Client: What is the target, and where does the binder sit?

Consultant: The target is the toxin HicA from Bacillales. The site spans a helix, neighbouring strands and nearby loops.

Client: The target sequence is: MAGVEKIVEKMQNRPNGIRFSELVKTLEHYGYILDRVRGSHHNFRNEQGDIITIPKHNPVKAVYIKEVLKRIGED

My starting antibody Fv is: VH: EVKLVESEGGLVQPGSSMKFSCTASGFSFSEEEMAWVRQVPGKGLEWVANIGKDGKYIDYLDSLKSRFIISRDNAKNILYLQMSSLKSEDTATYYCARVDLLEGFEYWGQGTTLTVSS VL: DIVMTQSQKFMSTSVGDRVSVTCKASQNVFSSLAWYQQKPGQSPKALIYSISSRLSGVPDRFTGSGSGTDFTLTINNVQSEDLAYFCQQEKNLRYTFGGGTKLEIK

Backbone model:
Amino acid sequence: MAGVEKIVEKMQNRPNGIRFSELVKTLEHYGYILDRVRGSHHNFRNEQGDIITIPKHNPVKAVYIKEVLKRIGED
Amino acid sequence: EVKLVESEGGLVQPGSSMKFSCTASGFSFSEEEMAWVRQVPGKGLEWVANIGKDGKYIDYLDSLKSRFIISRDNAKNILYLQMSSLKSEDTATYYCARVDLLEGFEYWGQGTTLTVSS
Amino acid sequence: DIVMTQSQKFMSTSVGDRVSVTCKASQNVFSSLAWYQQKPGQSPKALIYSISSRLSGVPDRFTGSGSGTDFTLTINNVQSEDLAYFCQQEKNLRYTFGGGTKLEIK
Repeated sequence: MAGVEKIVEKMQNRPNGIRFSELVKTLEHYGYILDRVRGSHHNFRNEQGDIITIPKHNPVKAVYIKEVLKRIGED
Repeated sequence: EVKLVESEGGLVQPGSSMKFSCTASGFSFSEEEMAWVRQVPGKGLEWVANIGKDGKYIDYLDSLKSRFIISRDNAKNILYLQMSSLKSEDTATYYCARVDLLEGFEYWGQGTTLTVSS
Repeated sequence: DIVMTQSQKFMSTSVGDRVSVTCKASQNVFSSLAWYQQKPGQSPKALIYSISSRLSGVPDRFTGSGSGTDFTLTINNVQSEDLAYFCQQEKNLRYTFGGGTKLEIK
């Protein structure tokens, strides 16, 4: 299984091909803990109170990948 | 072309009920989250409710949840808003909108006006 | 609920000007801040999400900035149909809007 650093590189270079599980692994590495699930809506919260809600879908829409990169400082 | 068309509005008395429909075309309706947003004279824009693509996620503005019901018919590509126990503060233009969880209210209908007045 | 305040309800300007519309949140909204435009007789139109990201088809004369509780929409080259702008926050898929800022074009 690829480490988070490799997943982030993939997100930067091929944002259209990221699976939901890869995104979750990345979010958790950067301190976003799954807080709530309602339907497909996965709500992740960090210790600062920032909340990101991602719909479960494979692959994840690139717009969410780009936003996660922004919030973790890897854009 | 994405198109959202709300049903005709009206003038009703306080305590009445009303149901708006919104007919969607130009996109795969069953794959998209939908919302109602209203524009209240003097108060501006106010989110009313969201509904997920399969109807399993539903949420409302707290003050409206006891009186308003959002629903959808994916076979007919129609979004609904059932409103009951209407009050004068419900007077607004109601917009049907397509929602992206990140990009927000991407597409809006033309709006339909409800007036609640005695 | 998070209150979004646009302290200037009206702003006078002219075609071609650069205008800054401000928005304050009652608490930290992180990057969950959006801007909408409404022209006369039209529905609102989304312009900016996540503070500074333009939606597809939105010209680069619209730029968003800010952080935390203080946000700005900068409009370069104001056009005669640029009328009203609303900020909006999202938290837990719940939304509140600012009261709006209307440009009075002279």

Consultant: HC and LC mark its heavy and light chains, each numbered sequentially. Every structure and binding outcome here is computed, not measured.

Client: Take HC Y to D at position 57, where tyrosine lies against target R38 and H41. True or false: predicted binding changes very little from the start.

Consultant: False; it improves, and this candidate becomes the template, the best design so far, on which substitutions are made. Aspartate keeps the R38 contact and loses H41. Its negative charge probably suits the arginine.

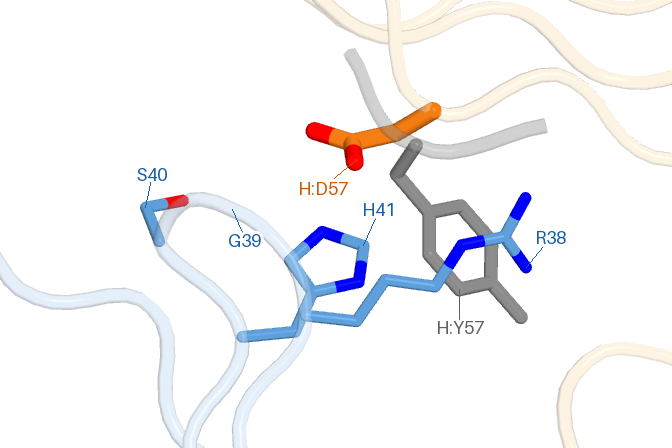
HC Y to D at position 57 beside target R38 and H41, with the old side chain gray, the new one orange and target residues blue. Each close-up shows one of several predicted models, with close polar atoms joined by dashes; the text goes by what most predictions agree on, which may be fewer bonds.

Client: HC L102 touches target V63, Y64 and E67. Does L to V at position 102 weaken the modelled interaction?

Consultant: No, it tightens greatly, and valine joins the template. It touches the same three residues, while LC S31 gains hydrogen bonds to target E67 and R71. The shorter side chain may let the helix settle better against the antibody.

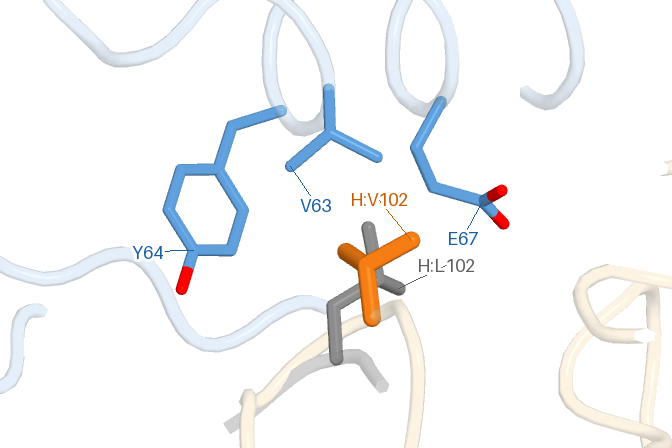
HC L to V at position 102, with target V63, Y64 and E67.

Client: HC V99 has no steady target contact. Is V to Q at position 99 predicted to be better, worse or the same as the template?

Consultant: Far worse, with no reliable placement of the antibody. Contacts do not explain this; valine may support the shape of its loop, CDR-H3.

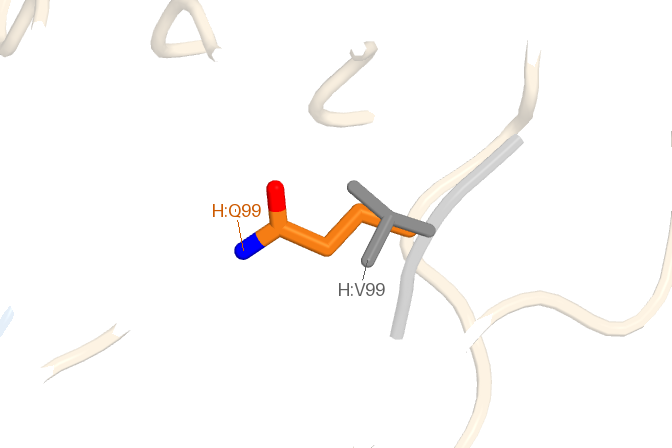
HC V to Q at position 99, overlaid on the template's pose, with no target residue near enough to draw.

Client: LC S32 hydrogen-bonds to target R71. Does S to K at position 32 strengthen the predicted hold?

Consultant: No, it gets much weaker. Lysine bonds to the backbone of target I51 and lies against R71, but LC K91 and N92 lose contact with I51. A long, positive side chain beside arginine probably unsettles this patch.

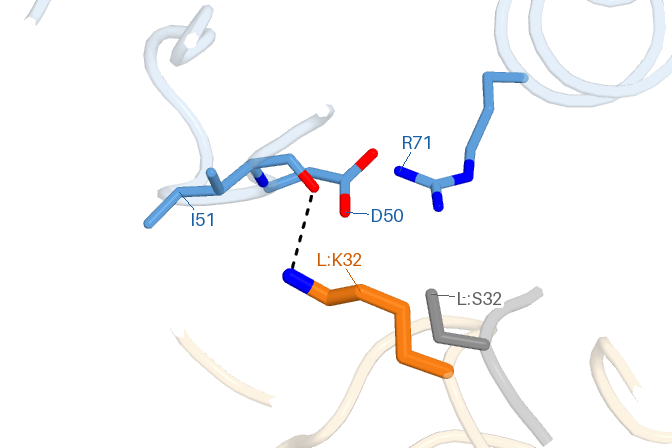
LC S to K at position 32, with target D50, I51 and R71.

Client: HC D100 makes a salt bridge with target K61 and a hydrogen bond to Y64. Rate D to I at position 100: helps, hurts or neutral?

Consultant: It hurts predicted binding badly. Isoleucine meets target V63, the antibody shifts, and HC L101 leaves target H41, T53 and P55. Losing the polar anchor likely lets the loop slide.

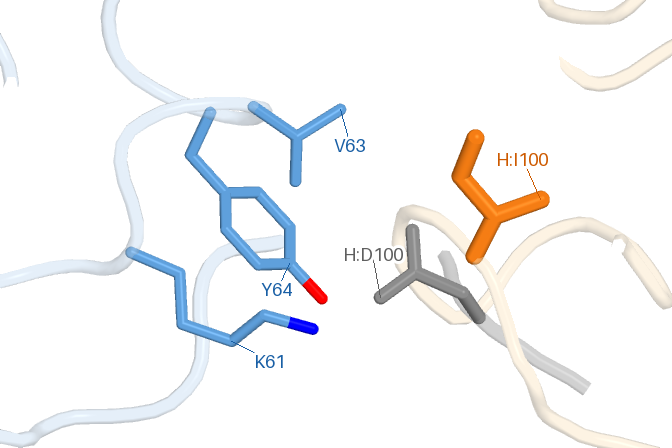
HC D to I at position 100, with target K61, V63 and Y64.

Client: HC E103 rests against target V63. True or false: E to Y at position 103 changes computed binding very little.

Consultant: False; it deteriorates. Tyrosine still touches V63, but HC D100 loses its bridge to target K61, and LC L93 loses target T53. The bulky ring may displace its neighbours.

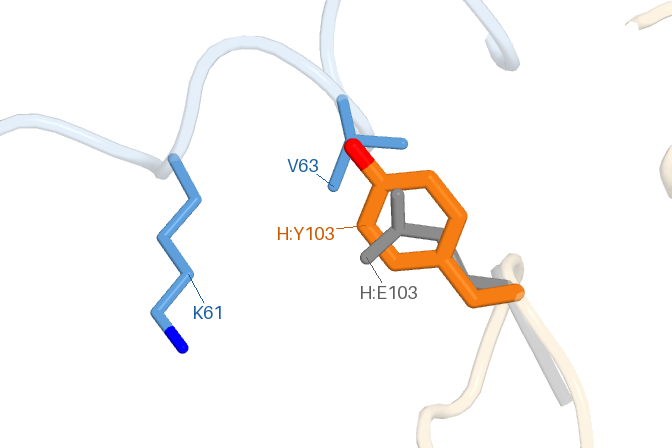
HC E to Y at position 103, with target K61 and V63.

Client: Back to HC D100, the partner of target K61 and Y64. Does D to W at position 100 weaken the predicted interaction?

Consultant: Yes, severely. Like isoleucine, tryptophan settles on target V63 in a shifted pose, and HC L101 loses the same three contacts. Hydrophobic bulk apparently cannot replace aspartate's polar bonds.

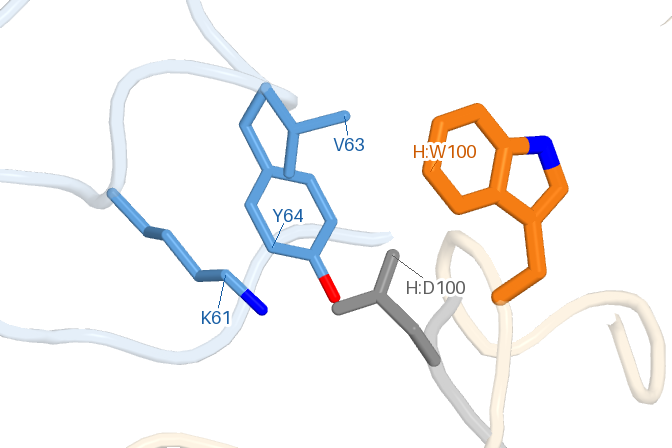
HC D to W at position 100, with target K61, V63 and Y64.

Client: LC S50 hydrogen-bonds to target E67 and K70. Is S to Y at position 50 expected to bind better, worse or the same?

Consultant: Far worse, and no dependable pose emerges. Serine can bond at close quarters, where an aromatic ring probably has no room.

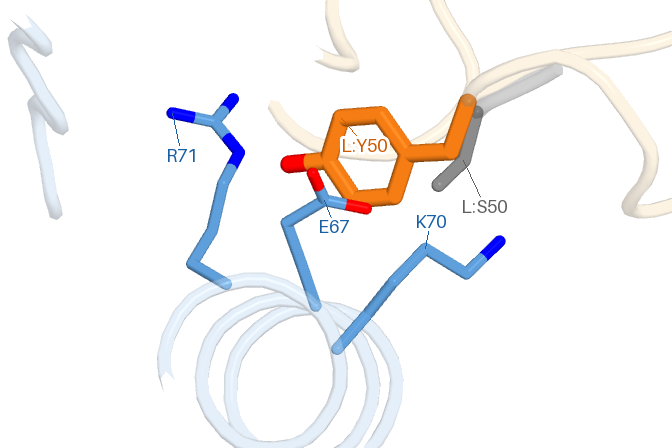
LC S to Y at position 50, overlaid on the template's pose, with target E67, K70 and R71.

Client: HC L101 nestles among target H41, T53, P55 and Y64. Does L to D at position 101 strengthen the modelled hold?

Consultant: No, it gets far weaker, and the arrangement of the complex becomes uncertain. Aspartate would remove hydrophobic contact and bury a charge, which is likely costly.

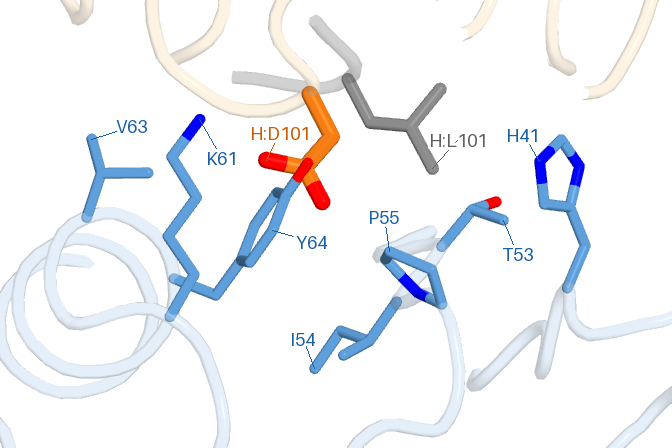
HC L to D at position 101, overlaid on the template's pose, with target H41, T53, P55 and Y64.

Client: HC V102 sits on target V63, Y64 and E67. Does V to P at position 102 help, hurt or make no difference?

Consultant: It hurts predicted binding greatly. Proline keeps those contacts, but HC D100 loses its bonds to target K61 and Y64. Proline restricts the backbone and lacks an amide hydrogen, so it may distort the loop.

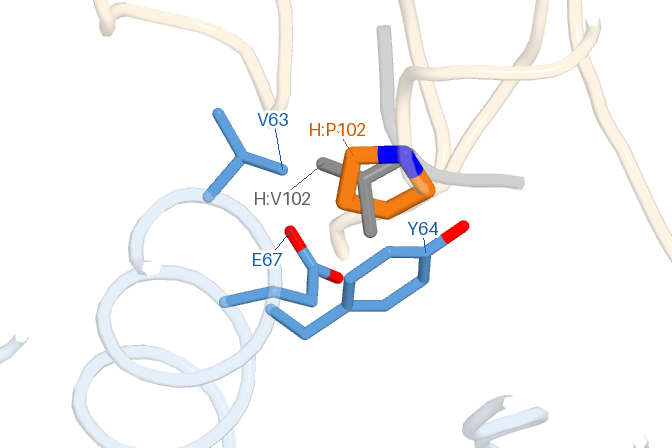
HC V to P at position 102, with target V63, Y64 and E67.

Client: For that same valine against the helix, true or false: HC V to W at position 102 changes predicted binding very little.

Consultant: False; it deteriorates sharply, leaving no trustworthy pose. With valine also beating leucine, space here appears limited.

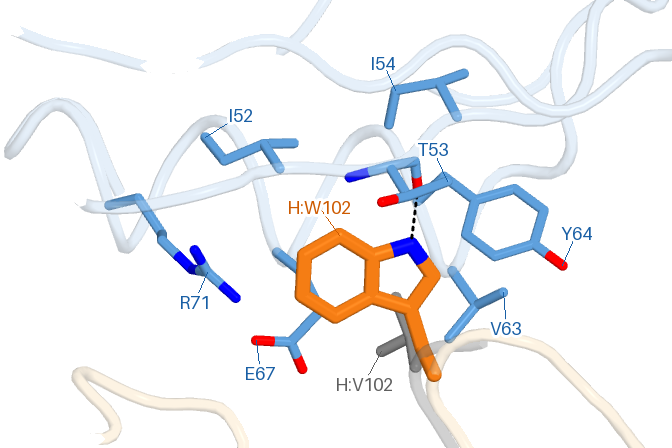
HC V to W at position 102, overlaid on the template's pose, with target T53, V63, Y64 and E67.

Client: Return to HC E103, against target V63. Does E to I at position 103 weaken the computed interaction?

Consultant: No, it tightens, and this candidate becomes the template. Isoleucine also touches V63, so the contacts alone do not explain the gain. A compact aliphatic group plausibly suits that valine better than charged glutamate or bulky tyrosine.

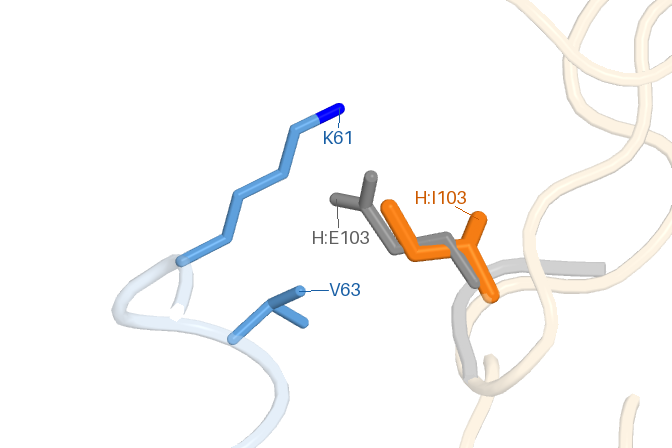
HC E to I at position 103, with target K61 and V63.

Client: LC Y49, in the framework, also touches target V63. Is Y to L at position 49 predicted to be better, worse or the same?

Consultant: Far worse. Leucine makes no lasting target contact, HC D100 loses target Y64, and HC V102 takes over target H41 and T53 from HC L101. The tyrosine may brace CDR-H3 in position.

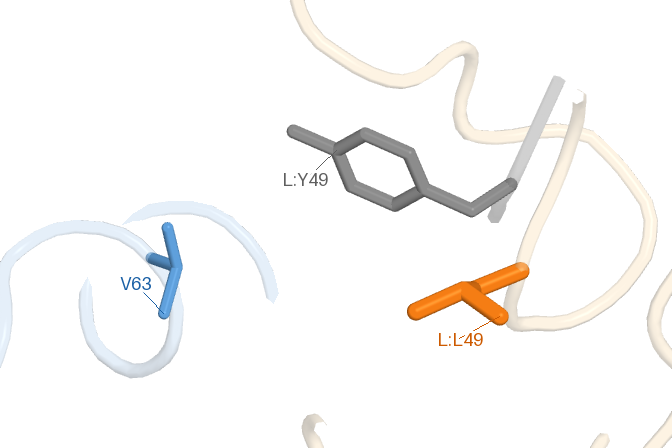
LC Y to L at position 49, with target V63.

Client: LC N92 hydrogen-bonds to target N43 and touches I51. Does N to V at position 92 strengthen the expected hold?

Consultant: No, it gets much weaker. Valine keeps I51, but its side chain cannot hydrogen-bond, and LC K91 loses target G49 and I51. The amide probably helps align this loop on the strands.

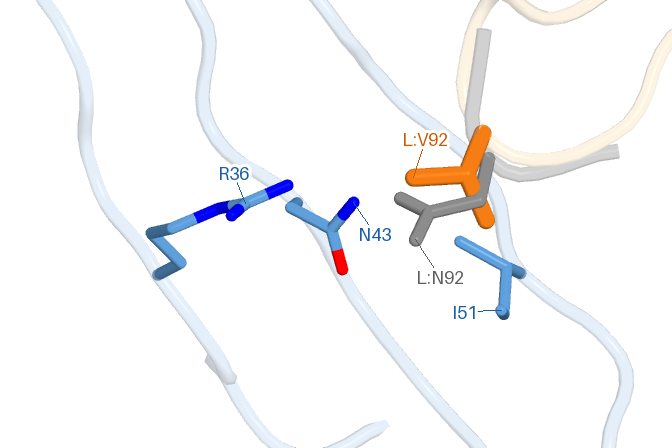
LC N to V at position 92, with target R36, N43 and I51.

Client: In the current template, HC D57 forms a salt bridge with target R38 and touches H41. Rate D to Y at position 57: helps, hurts or neutral?

Consultant: It hurts modelled binding. Tyrosine touches both, and the HC I58 backbone gains a bond to R38, but the salt bridges from HC D57 and D59 both go. Charge pairing seems worth more here than ring contact.

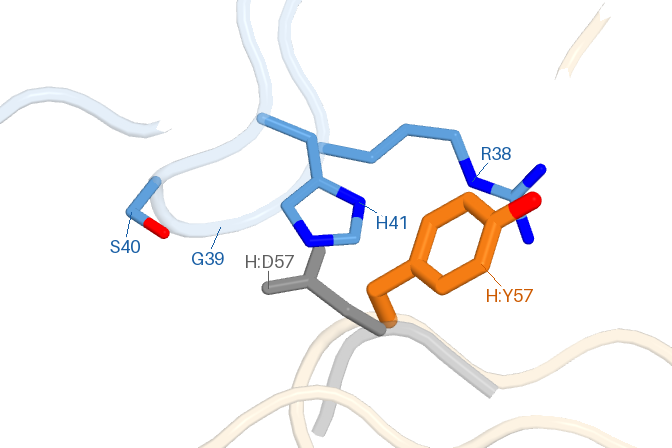
HC D to Y at position 57, with target R38, G39 and H41.

Client: HC D100 now has just its hydrogen bond to target Y64. True or false: D to T at position 100 changes predicted binding very little.

Consultant: False; it deteriorates. Threonine only grazes target V63 and Y64, without that bond. Being small and polar is apparently not enough.

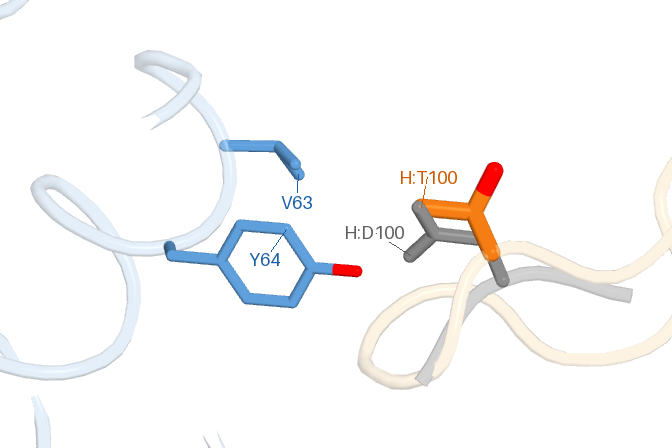
HC D to T at position 100, with target V63 and Y64.

Client: Which candidate is best overall?

Consultant: The one with three HC substitutions: Y to D at position 57, L to V at position 102 and E to I at position 103. It is predicted to bind far better than the start, with a confidently modelled interface.

Its sequence is: VH: EVKLVESEGGLVQPGSSMKFSCTASGFSFSEEEMAWVRQVPGKGLEWVANIGKDGKDIDYLDSLKSRFIISRDNAKNILYLQMSSLKSEDTATYYCARVDLVIGFEYWGQGTTLTVSS VL: DIVMTQSQKFMSTSVGDRVSVTCKASQNVFSSLAWYQQKPGQSPKALIYSISSRLSGVPDRFTGSGSGTDFTLTINNVQSEDLAYFCQQEKNLRYTFGGGTKLEIK

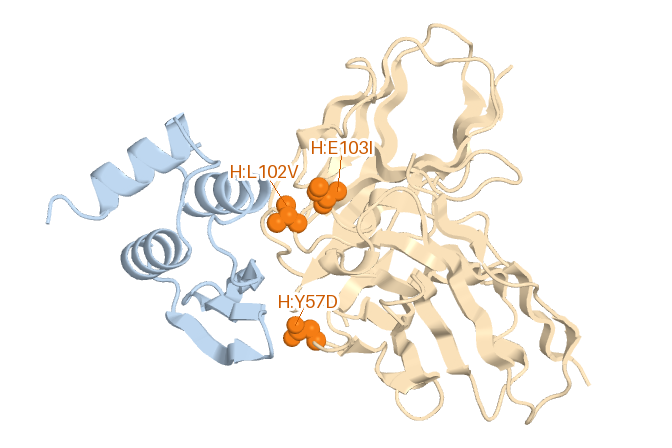
The whole final complex, with the target pale blue, the binder pale orange and side chains that differ from the start as orange spheres.

Client: What does this target want from a binder?

Consultant: The predictions favor a closely fitted hydrophobic centre: HC L101 among target H41, T53, P55 and Y64, compact HC V102 against the helix, and HC I103 and aromatic LC Y49 on target V63.

Around it, they favor acidic HC D57 and D59 facing target R38, and HC D100 bonding to target Y64. Small LC serines at 31, 32 and 50 suit target E67, K70 and R71, while the amide of LC N92 suits target N43.

They disfavor charge at HC 101, proline at HC 102, large rings at HC 102, HC 103 or LC 50, lysine beside target R71, and trading polar anchors for hydrophobic groups. They also favor keeping HC V99, although it makes no steady contact with the target.